How can a binder grip a surface where oily and aromatic side chains lie among charged ones, and where polar backbone groups need partners once water is displaced? That was the problem posed by this site on a putative conserved protein of the DUF497 family from Pseudomonadota.

Here is the target: MVAPTLRKLLAAFTFCMHNKLMNIDFDPAKDAANREKHGVALSEAENMEWDTLWAFPDERKHYGEERMVGFAYIGLRLYCVVYTDRADARRVISLRKANTREMKRYAEA

And here is the starting nanobody: DVQLVESGGGLVQPGGSLRLSCAASESISSSKQMAWYRQGPGEQRELVAVIYGNMNTYYADSVKGRFTISRDNAKNMVYLLMSNLRPEDTAVYYCNKMENAPWGQGTQVTVSS

Here is the predicted structure of the unmutated complex.
């Protein structure tokens, strides 16, 4: 009798994780600017609870692609993320902590 | 995972009307937003309309005054009423939560004489 191998269990876990993970990418220059301006790495968006996202179009004009402004949690803190969706990834453009007014609006939405 | 099924598309003449429906597999009453998108031939998918939990709405400039988004939380339905349709409204229409939900099959709308 042969028990399931660890390799088989790891393959099933990897498949499940892959199918549930959203691909996040970002421009390294934008990441550097975001770290300088806000003290936050854009890679932190990988830890965002995206199923809590509240989002709307960014009314600032950006020719060639539509940007979205969203609010969602990273840990216990609400963040503001600017992003655009592409066929196979969500591109994060900026990331910062939400202010008090934004937190109130999020709670009332 | 919520699944969203779009329906109500079809062939219509310019100036005509259609009502699209989106059936959700789970309750949408706690969702912060529901949205309609569209993708025309050779185009990127674009946001058309959003309805939020407080029932506020957003419309793309190209459809404002002609399209109306609504939701029925009790039925887990989202609707898009399209009036005064134009050939440039021809697209596959999708509903989505704008979060991380997978895209459905969409429903084709064709506006042609």
């Amino acid at each position: 009798m042969v028990a399931p191998t660890l390799r088989k269990l790891l393959a099933a876990f990897t498949f499940c994780m892959h199918n549930k993970l959203m691909n996040i990418d970002f421009d390294p220059a934008k990441d550097a600017a975001n770290r300088e301006k806000h003290g936050v790495a854009l890679s932190e968006a990988e830890n965002m609870e995206w199923d809590t996202l509240w989002a709307f179009p960014d009314e600032r004009k950006h020719y060639g692609e539509e940007r979205m402004v969203g609010f969602a949690y990273i840990g216990l803190r609400l963040y503001c993320v600017v992003y655009t969706d592409r066929a196979d990834a969500r591109r994060v453009i900026s990331l910062r902590k939400a202010n008090t007014r934004e937190m109130k609006r999020y709670a009332e939405a | 995972d919520v699944q969203l099924v779009e329906s109500g598309g079809g062939l219509v003449q310019p100036g005509g009307s259609l009502r699209l429906s989106c059936a959700a597999s789970e309750s949408i009453s706690s969702s912060k937003q529901m949205a309609w998108y569209r993708q025309g031939p050779g185009e990127q998918r674009e946001l058309v309309a959003v309805i939020y939990g407080n029932m506020n709405t957003y419309y793309a400039d190209s459809v404002k005054g002609r399209f109306t988004i609504s939701r029925d939380n009790a039925k887990n339905m989202v609707y898009l009423l399209m009036s005064n349709l134009r050939p440039e409204d021809t697209a596959v229409y999708y509903c989505n939560k704008m979060e991380n939900a997978p895209w459905g099959q969409g429903t084709q709308v064709t506006v042609s004489s």

Every structure and binding outcome you will meet was predicted by computer, and none was measured. Residues are numbered sequentially along each chain, without an antibody scheme. Each candidate was made from the current lead and compared with it, beginning with the starting nanobody.

After p.Lys32His in CDR1, the binder showed a large loss in predicted affinity. Lysine had rested against the target's Trp54 and Tyr106 and hydrogen-bonded to the Tyr106 backbone. The histidine candidate could not be placed reliably, perhaps because a short, rigid ring cannot do both jobs.

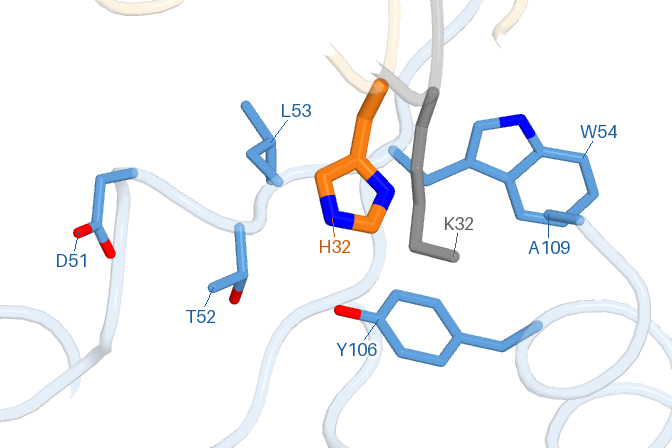
Here is p.Lys32His, old side chain gray and new orange, with target residues including Trp54 and Tyr106 in blue. Only one of the repeated predictions is pictured each time, with dashes for its possible hydrogen bonds; some don't hold up in repeat predictions, and the text doesn't count them.

Next door, p.Gln33Met was predicted to be highly detrimental. Glutamine had hydrogen-bonded to the backbone of target Leu53 and Ala55. Methionine has similar length but no amide, which may explain why no dependable complex emerged.

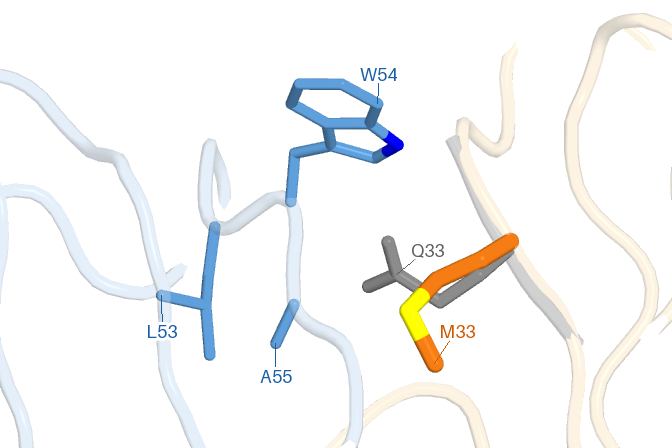
This overlays p.Gln33Met on the earlier pose, beside target Leu53, Trp54 and Ala55.

For p.Tyr58Ile in CDR2, the computed result was parity with the current lead. Isoleucine kept tyrosine's contact with target Pro57, and binder Tyr52 picked up target Phe56. A sizeable aliphatic group apparently sufficed, but the mutation was not kept.

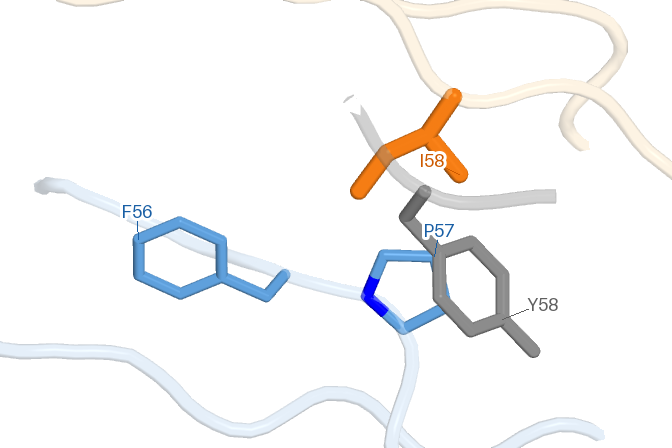
Here is p.Tyr58Ile with target Phe56 and Pro57.

With p.Tyr58Val, predicted binding worsened. The candidate had no trustworthy placement, and valine, one carbon smaller than isoleucine, may have been too short to cover target Pro57.

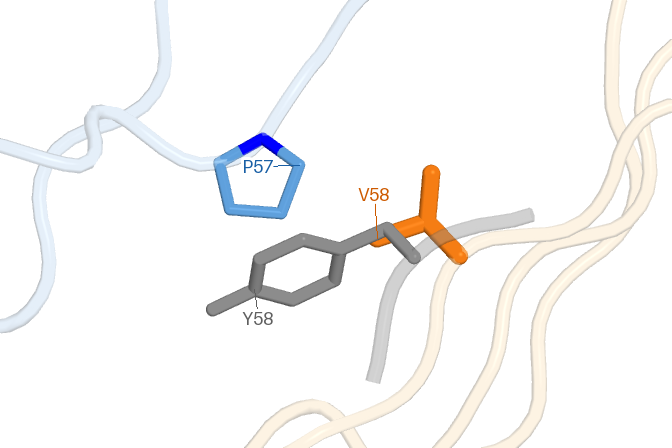
Here is p.Tyr58Val with target Pro57.

In CDR3, the p.Glu99Lys candidate was predicted to bind less strongly than the current lead. Glutamate had contacted target Asp51 and Leu53, with its backbone hydrogen-bonded to target Arg90. You might expect a positive charge to suit the aspartate, but lysine left the binding geometry uncertain, so opposite charge alone seemed insufficient.

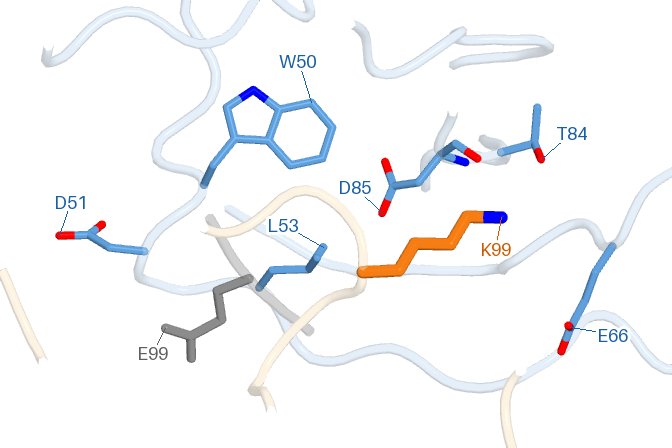
This overlays p.Glu99Lys on the earlier pose, near target Trp50, Asp51 and Leu53.

The computed verdict on p.Gly53Ser in CDR2 was steady binding. Glycine had no consistent partner, and serine only grazed target Ala109. Binder Tyr52 gained target Phe56, while binder Met98 lost target Ala55 and binder Glu99 lost its bond to target Arg90. These shifts may have cancelled, and glycine stayed.

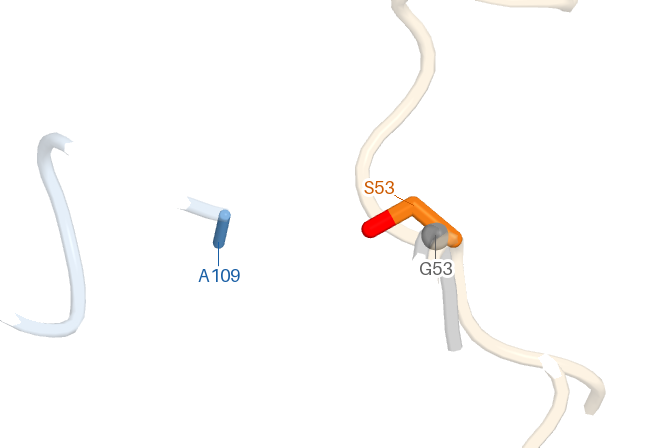
Here is p.Gly53Ser with target Ala109.

After p.Lys32Leu, predicted affinity fell steeply, and the complex was poorly defined. Leucine could in principle lie against the target's aromatic rings, but its side chain cannot replace lysine's hydrogen bond to target Tyr106.

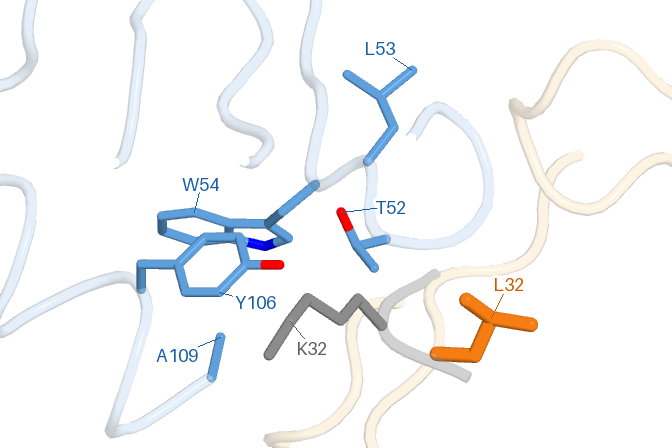
This overlays p.Lys32Leu on the earlier pose, near target Trp54 and Tyr106.

The CDR3 mutation p.Asn100Gly was predicted to be strongly beneficial, and this candidate became the current lead. Asparagine had leaned on target Met22. Glycine merely brushed target Met22 and Arg90, and binder Glu99 lost its backbone bond to Arg90. The contacts do not explain the gain, though glycine's flexibility may have relieved strain in the loop.

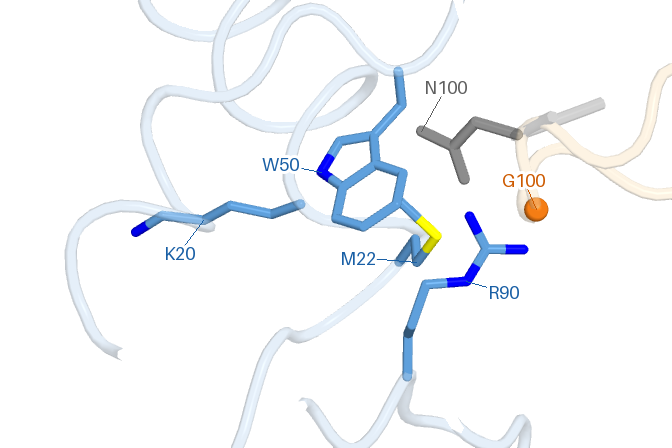
Here is p.Asn100Gly with target Lys20, Met22, Trp50 and Arg90.

When p.Lys32Leu was examined on this new background, the result was a large predicted loss. Lysine's contacts with target Trp54 and Tyr106 gave way to an unresolved arrangement, suggesting that the altered CDR3 could not compensate for them.

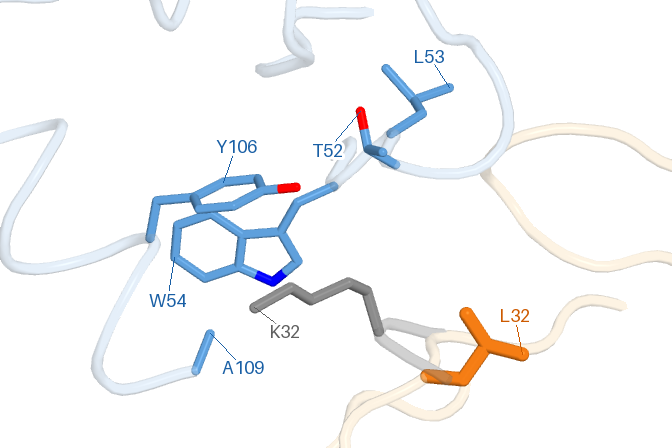
This overlays p.Lys32Leu on the earlier pose, near target Trp54, Tyr106 and Ala109.

With p.Met98Ile in CDR3, modelled binding worsened sharply. Methionine had touched target Ala55, and its backbone had hydrogen-bonded to target Arg90. Isoleucine gave no reliable complex. Although also hydrophobic, it branches close to the backbone and may have distorted that arrangement.

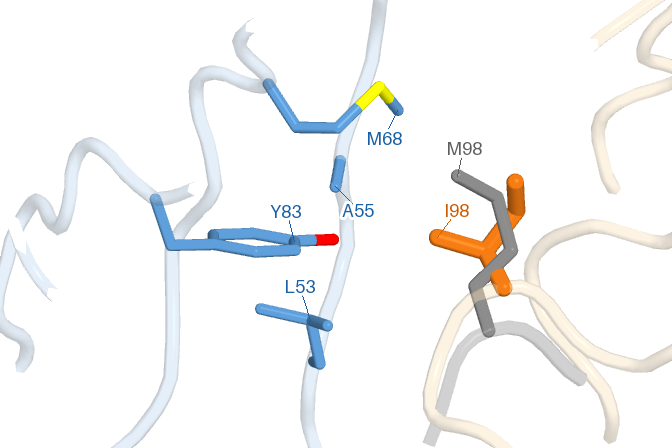
Here is p.Met98Ile with target Leu53, Ala55, Met68 and Tyr83.

The p.Lys32Trp candidate was predicted to bind far less strongly than the current lead. An indole beside target Trp54 and Tyr106 sounds attractive, but no convincing fit appeared. It was probably too bulky to copy lysine's slender reach to the target backbone.

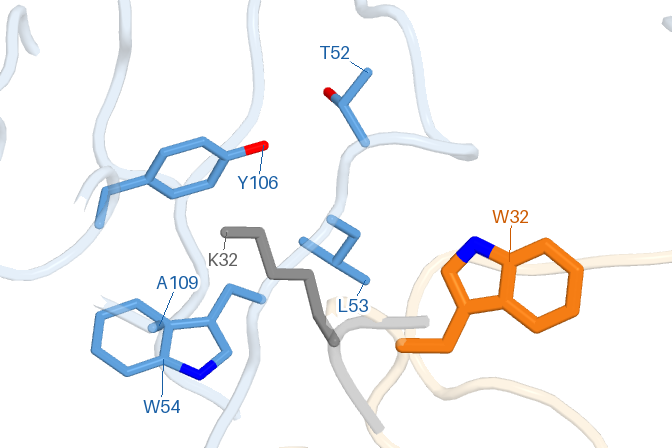
This overlays p.Lys32Trp on the earlier pose, near target Trp54 and Tyr106.

The computed verdict on p.Tyr58Pro was much weaker binding, with the binder's position left in doubt. Proline removed the ring that had met target Pro57, and its constrained backbone may also have disturbed the binder's local fold.

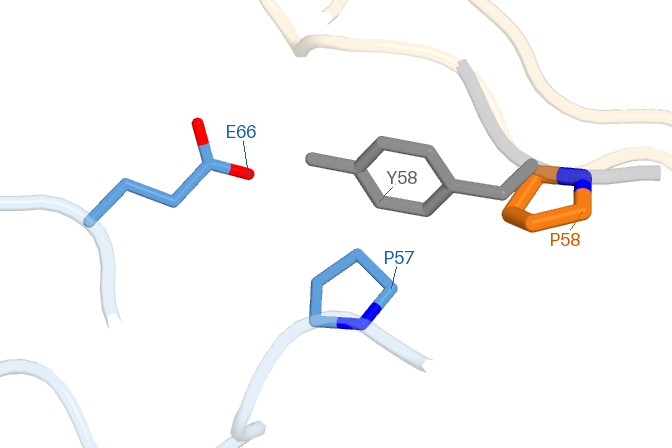
This overlays p.Tyr58Pro on the earlier pose, beside target Pro57 and Glu66.

After p.Ala101Ser in CDR3, predicted affinity was about level with the current lead. Alanine had skimmed target Leu21 and Met22, whereas serine found no lasting partner. Elsewhere, binder Lys32 gained target Leu53 and binder Leu47 gained target Pro57. The hydroxyl seemed to add nothing, and alanine remained.

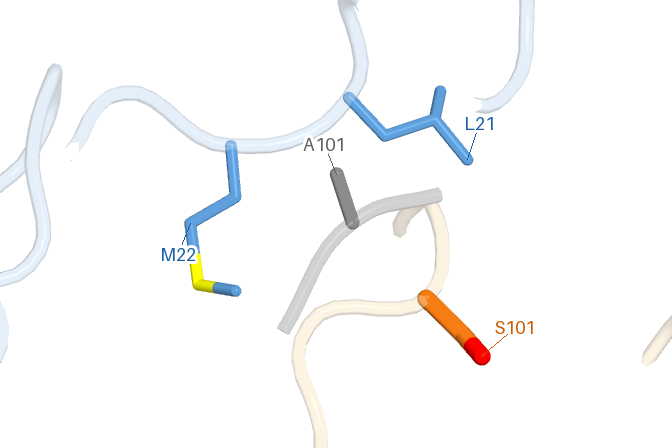
Here is p.Ala101Ser with target Leu21 and Met22.

The mutation p.Glu99Ser was predicted to be beneficial and joined Gly100 in the current lead. Glutamate had lain against target Trp50 and Asp51. Serine retained Trp50, while binder Lys32 gained target Leu53. Removing an acid beside an aspartate plausibly eased repulsion. Since lysine had fared worse here, albeit on the starting background, small size may also have mattered.

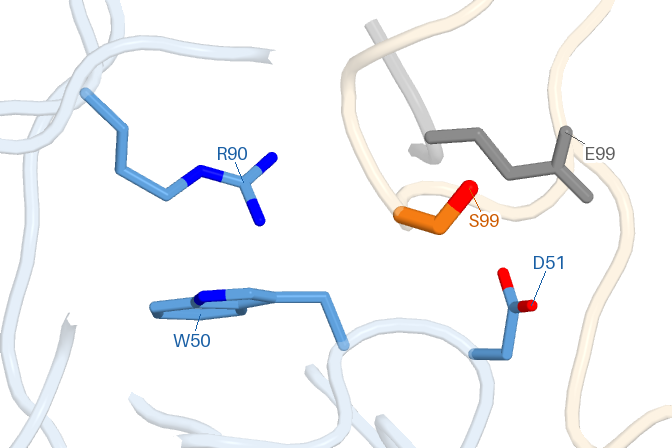
Here is p.Glu99Ser with target Trp50, Asp51 and Arg90.

For p.Lys97Tyr in CDR3, the computed result was a heavy loss. Lysine had made only glancing contact with target Asp51, yet the tyrosine candidate could not be positioned with any certainty. So light a contact hardly explains this, although lost charge attraction or added bulk might.

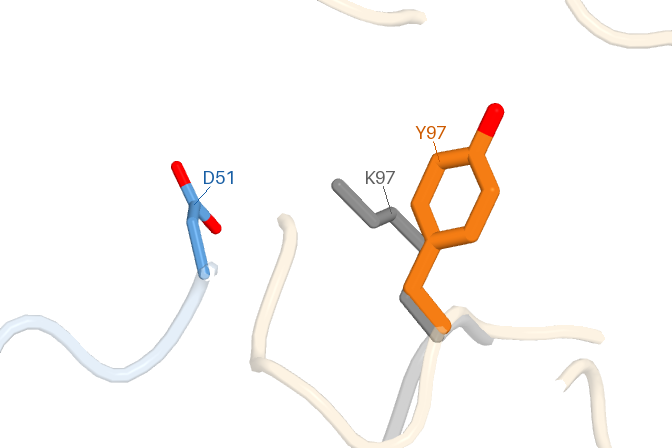
This overlays p.Lys97Tyr on the earlier pose, beside target Asp51.

With p.Pro102His in CDR3, predicted binding improved, and the mutation was carried forward. Proline had sat against target Asn19, while histidine lightly touched both Asn19 and target Asp51. Binder Lys97 and Ser99 now settled against Asp51, and binder Gln44 reached target Ala87, although binder Ala101 lost target Met22. The benefit may therefore have come from letting the loop reposition.

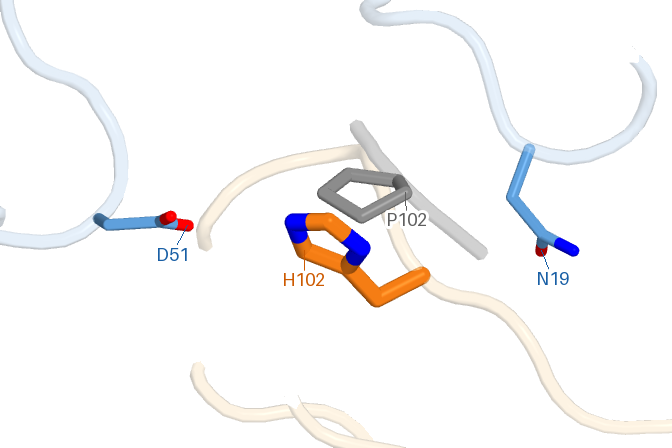
Here is p.Pro102His with target Asn19 and Asp51.

The p.Ser31Ile candidate, altered in CDR1, was predicted to bind less strongly than the current lead. Neither residue engaged the target consistently. Binder Ser99 gained a backbone bond to target Arg90, but binder Lys32 lost target Leu53, so isoleucine may have acted by unsettling its neighbor.

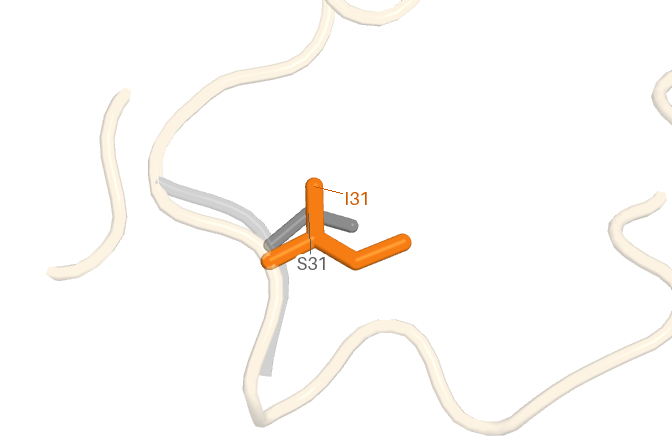
Here is p.Ser31Ile, with no target residue near enough to draw.

The computed verdict on p.Gln33Arg was greatly weakened binding, without a credible docked structure. Arginine can donate hydrogen bonds, but it is longer than glutamine and lacks the amide's acceptor oxygen, so it probably mismatched the backbone of target Leu53 and Ala55.

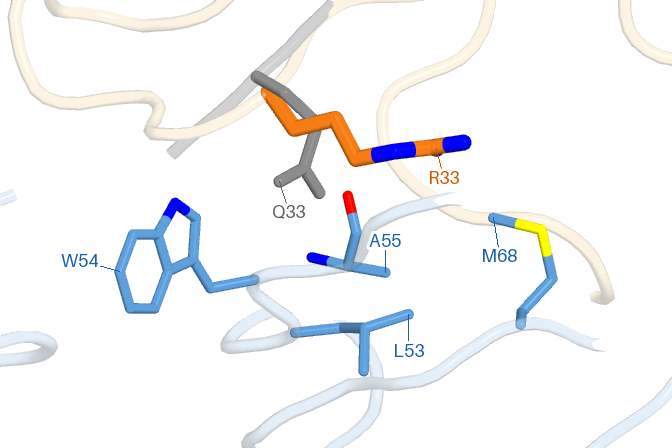
This overlays p.Gln33Arg on the earlier pose, near target Leu53, Trp54 and Ala55.

After p.Lys32Val, predicted affinity dropped far below the current lead's. Lysine had by now been lying against target Leu53, Trp54 and Tyr106 and bonding to the backbone of target Tyr106 and Ala109. Valine yielded no secure placement, presumably because it lacked both the reach and the amine.

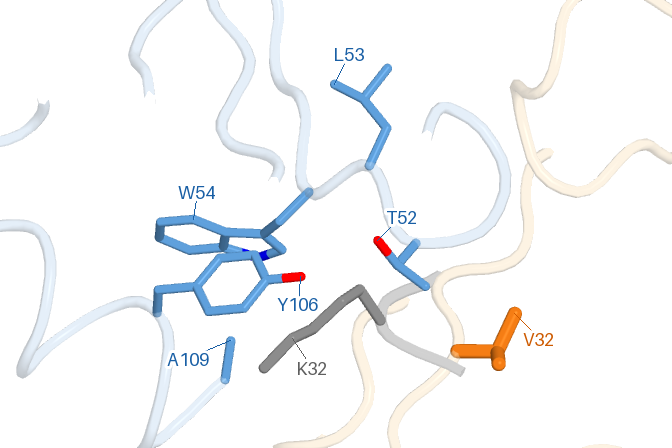
Here is p.Lys32Val near target Leu53, Trp54, Tyr106 and Ala109.

The best design overall combined p.Glu99Ser, p.Asn100Gly and p.Pro102His. It ranked far above the start in predicted binding, and its interface was modelled with confidence.

Its sequence was: DVQLVESGGGLVQPGGSLRLSCAASESISSSKQMAWYRQGPGEQRELVAVIYGNMNTYYADSVKGRFTISRDNAKNMVYLLMSNLRPEDTAVYYCNKMSGAHWGQGTQVTVSS

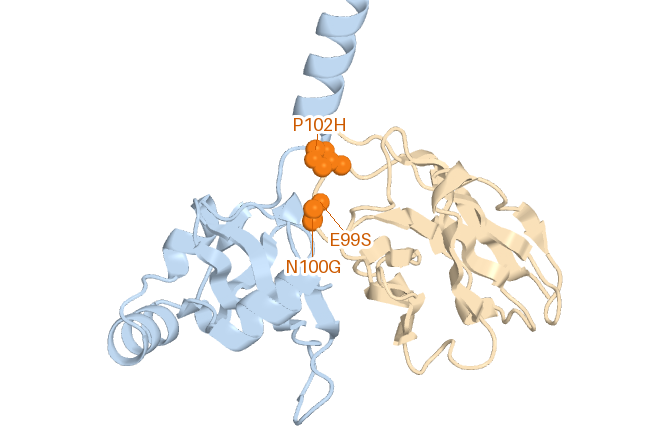
Here is the whole complex, target pale blue and binder pale orange, with the side chains changed from the start as orange spheres.

So what does this target want? The predictions favored a binder that satisfies the target's backbone while covering the hydrophobic side chains nearby. That meant a long, amine-tipped Lys32 and an amide at Gln33, supported by binder Tyr52, which lay against target Trp54 and Phe56 and bonded to the Ala55 backbone. Binder position 58 needed enough hydrophobic bulk for target Pro57. Tyrosine or isoleucine served, and in the best design tyrosine also hydrogen-bonded to target Glu66. The binder's framework added contacts through Gln3, Gln44 and Leu47, which were never varied.

In CDR3, the predictions favored Lys97 and a small, neutral Ser99 beside target Asp51, an unbranched Met98 with its backbone bonded to target Arg90, glycine at 100, and histidine over proline at 102. They argued against replacing Lys32 or Gln33, and against isoleucine at 31 or 98, valine or proline at 58, tyrosine at 97, and a long, charged side chain at 99.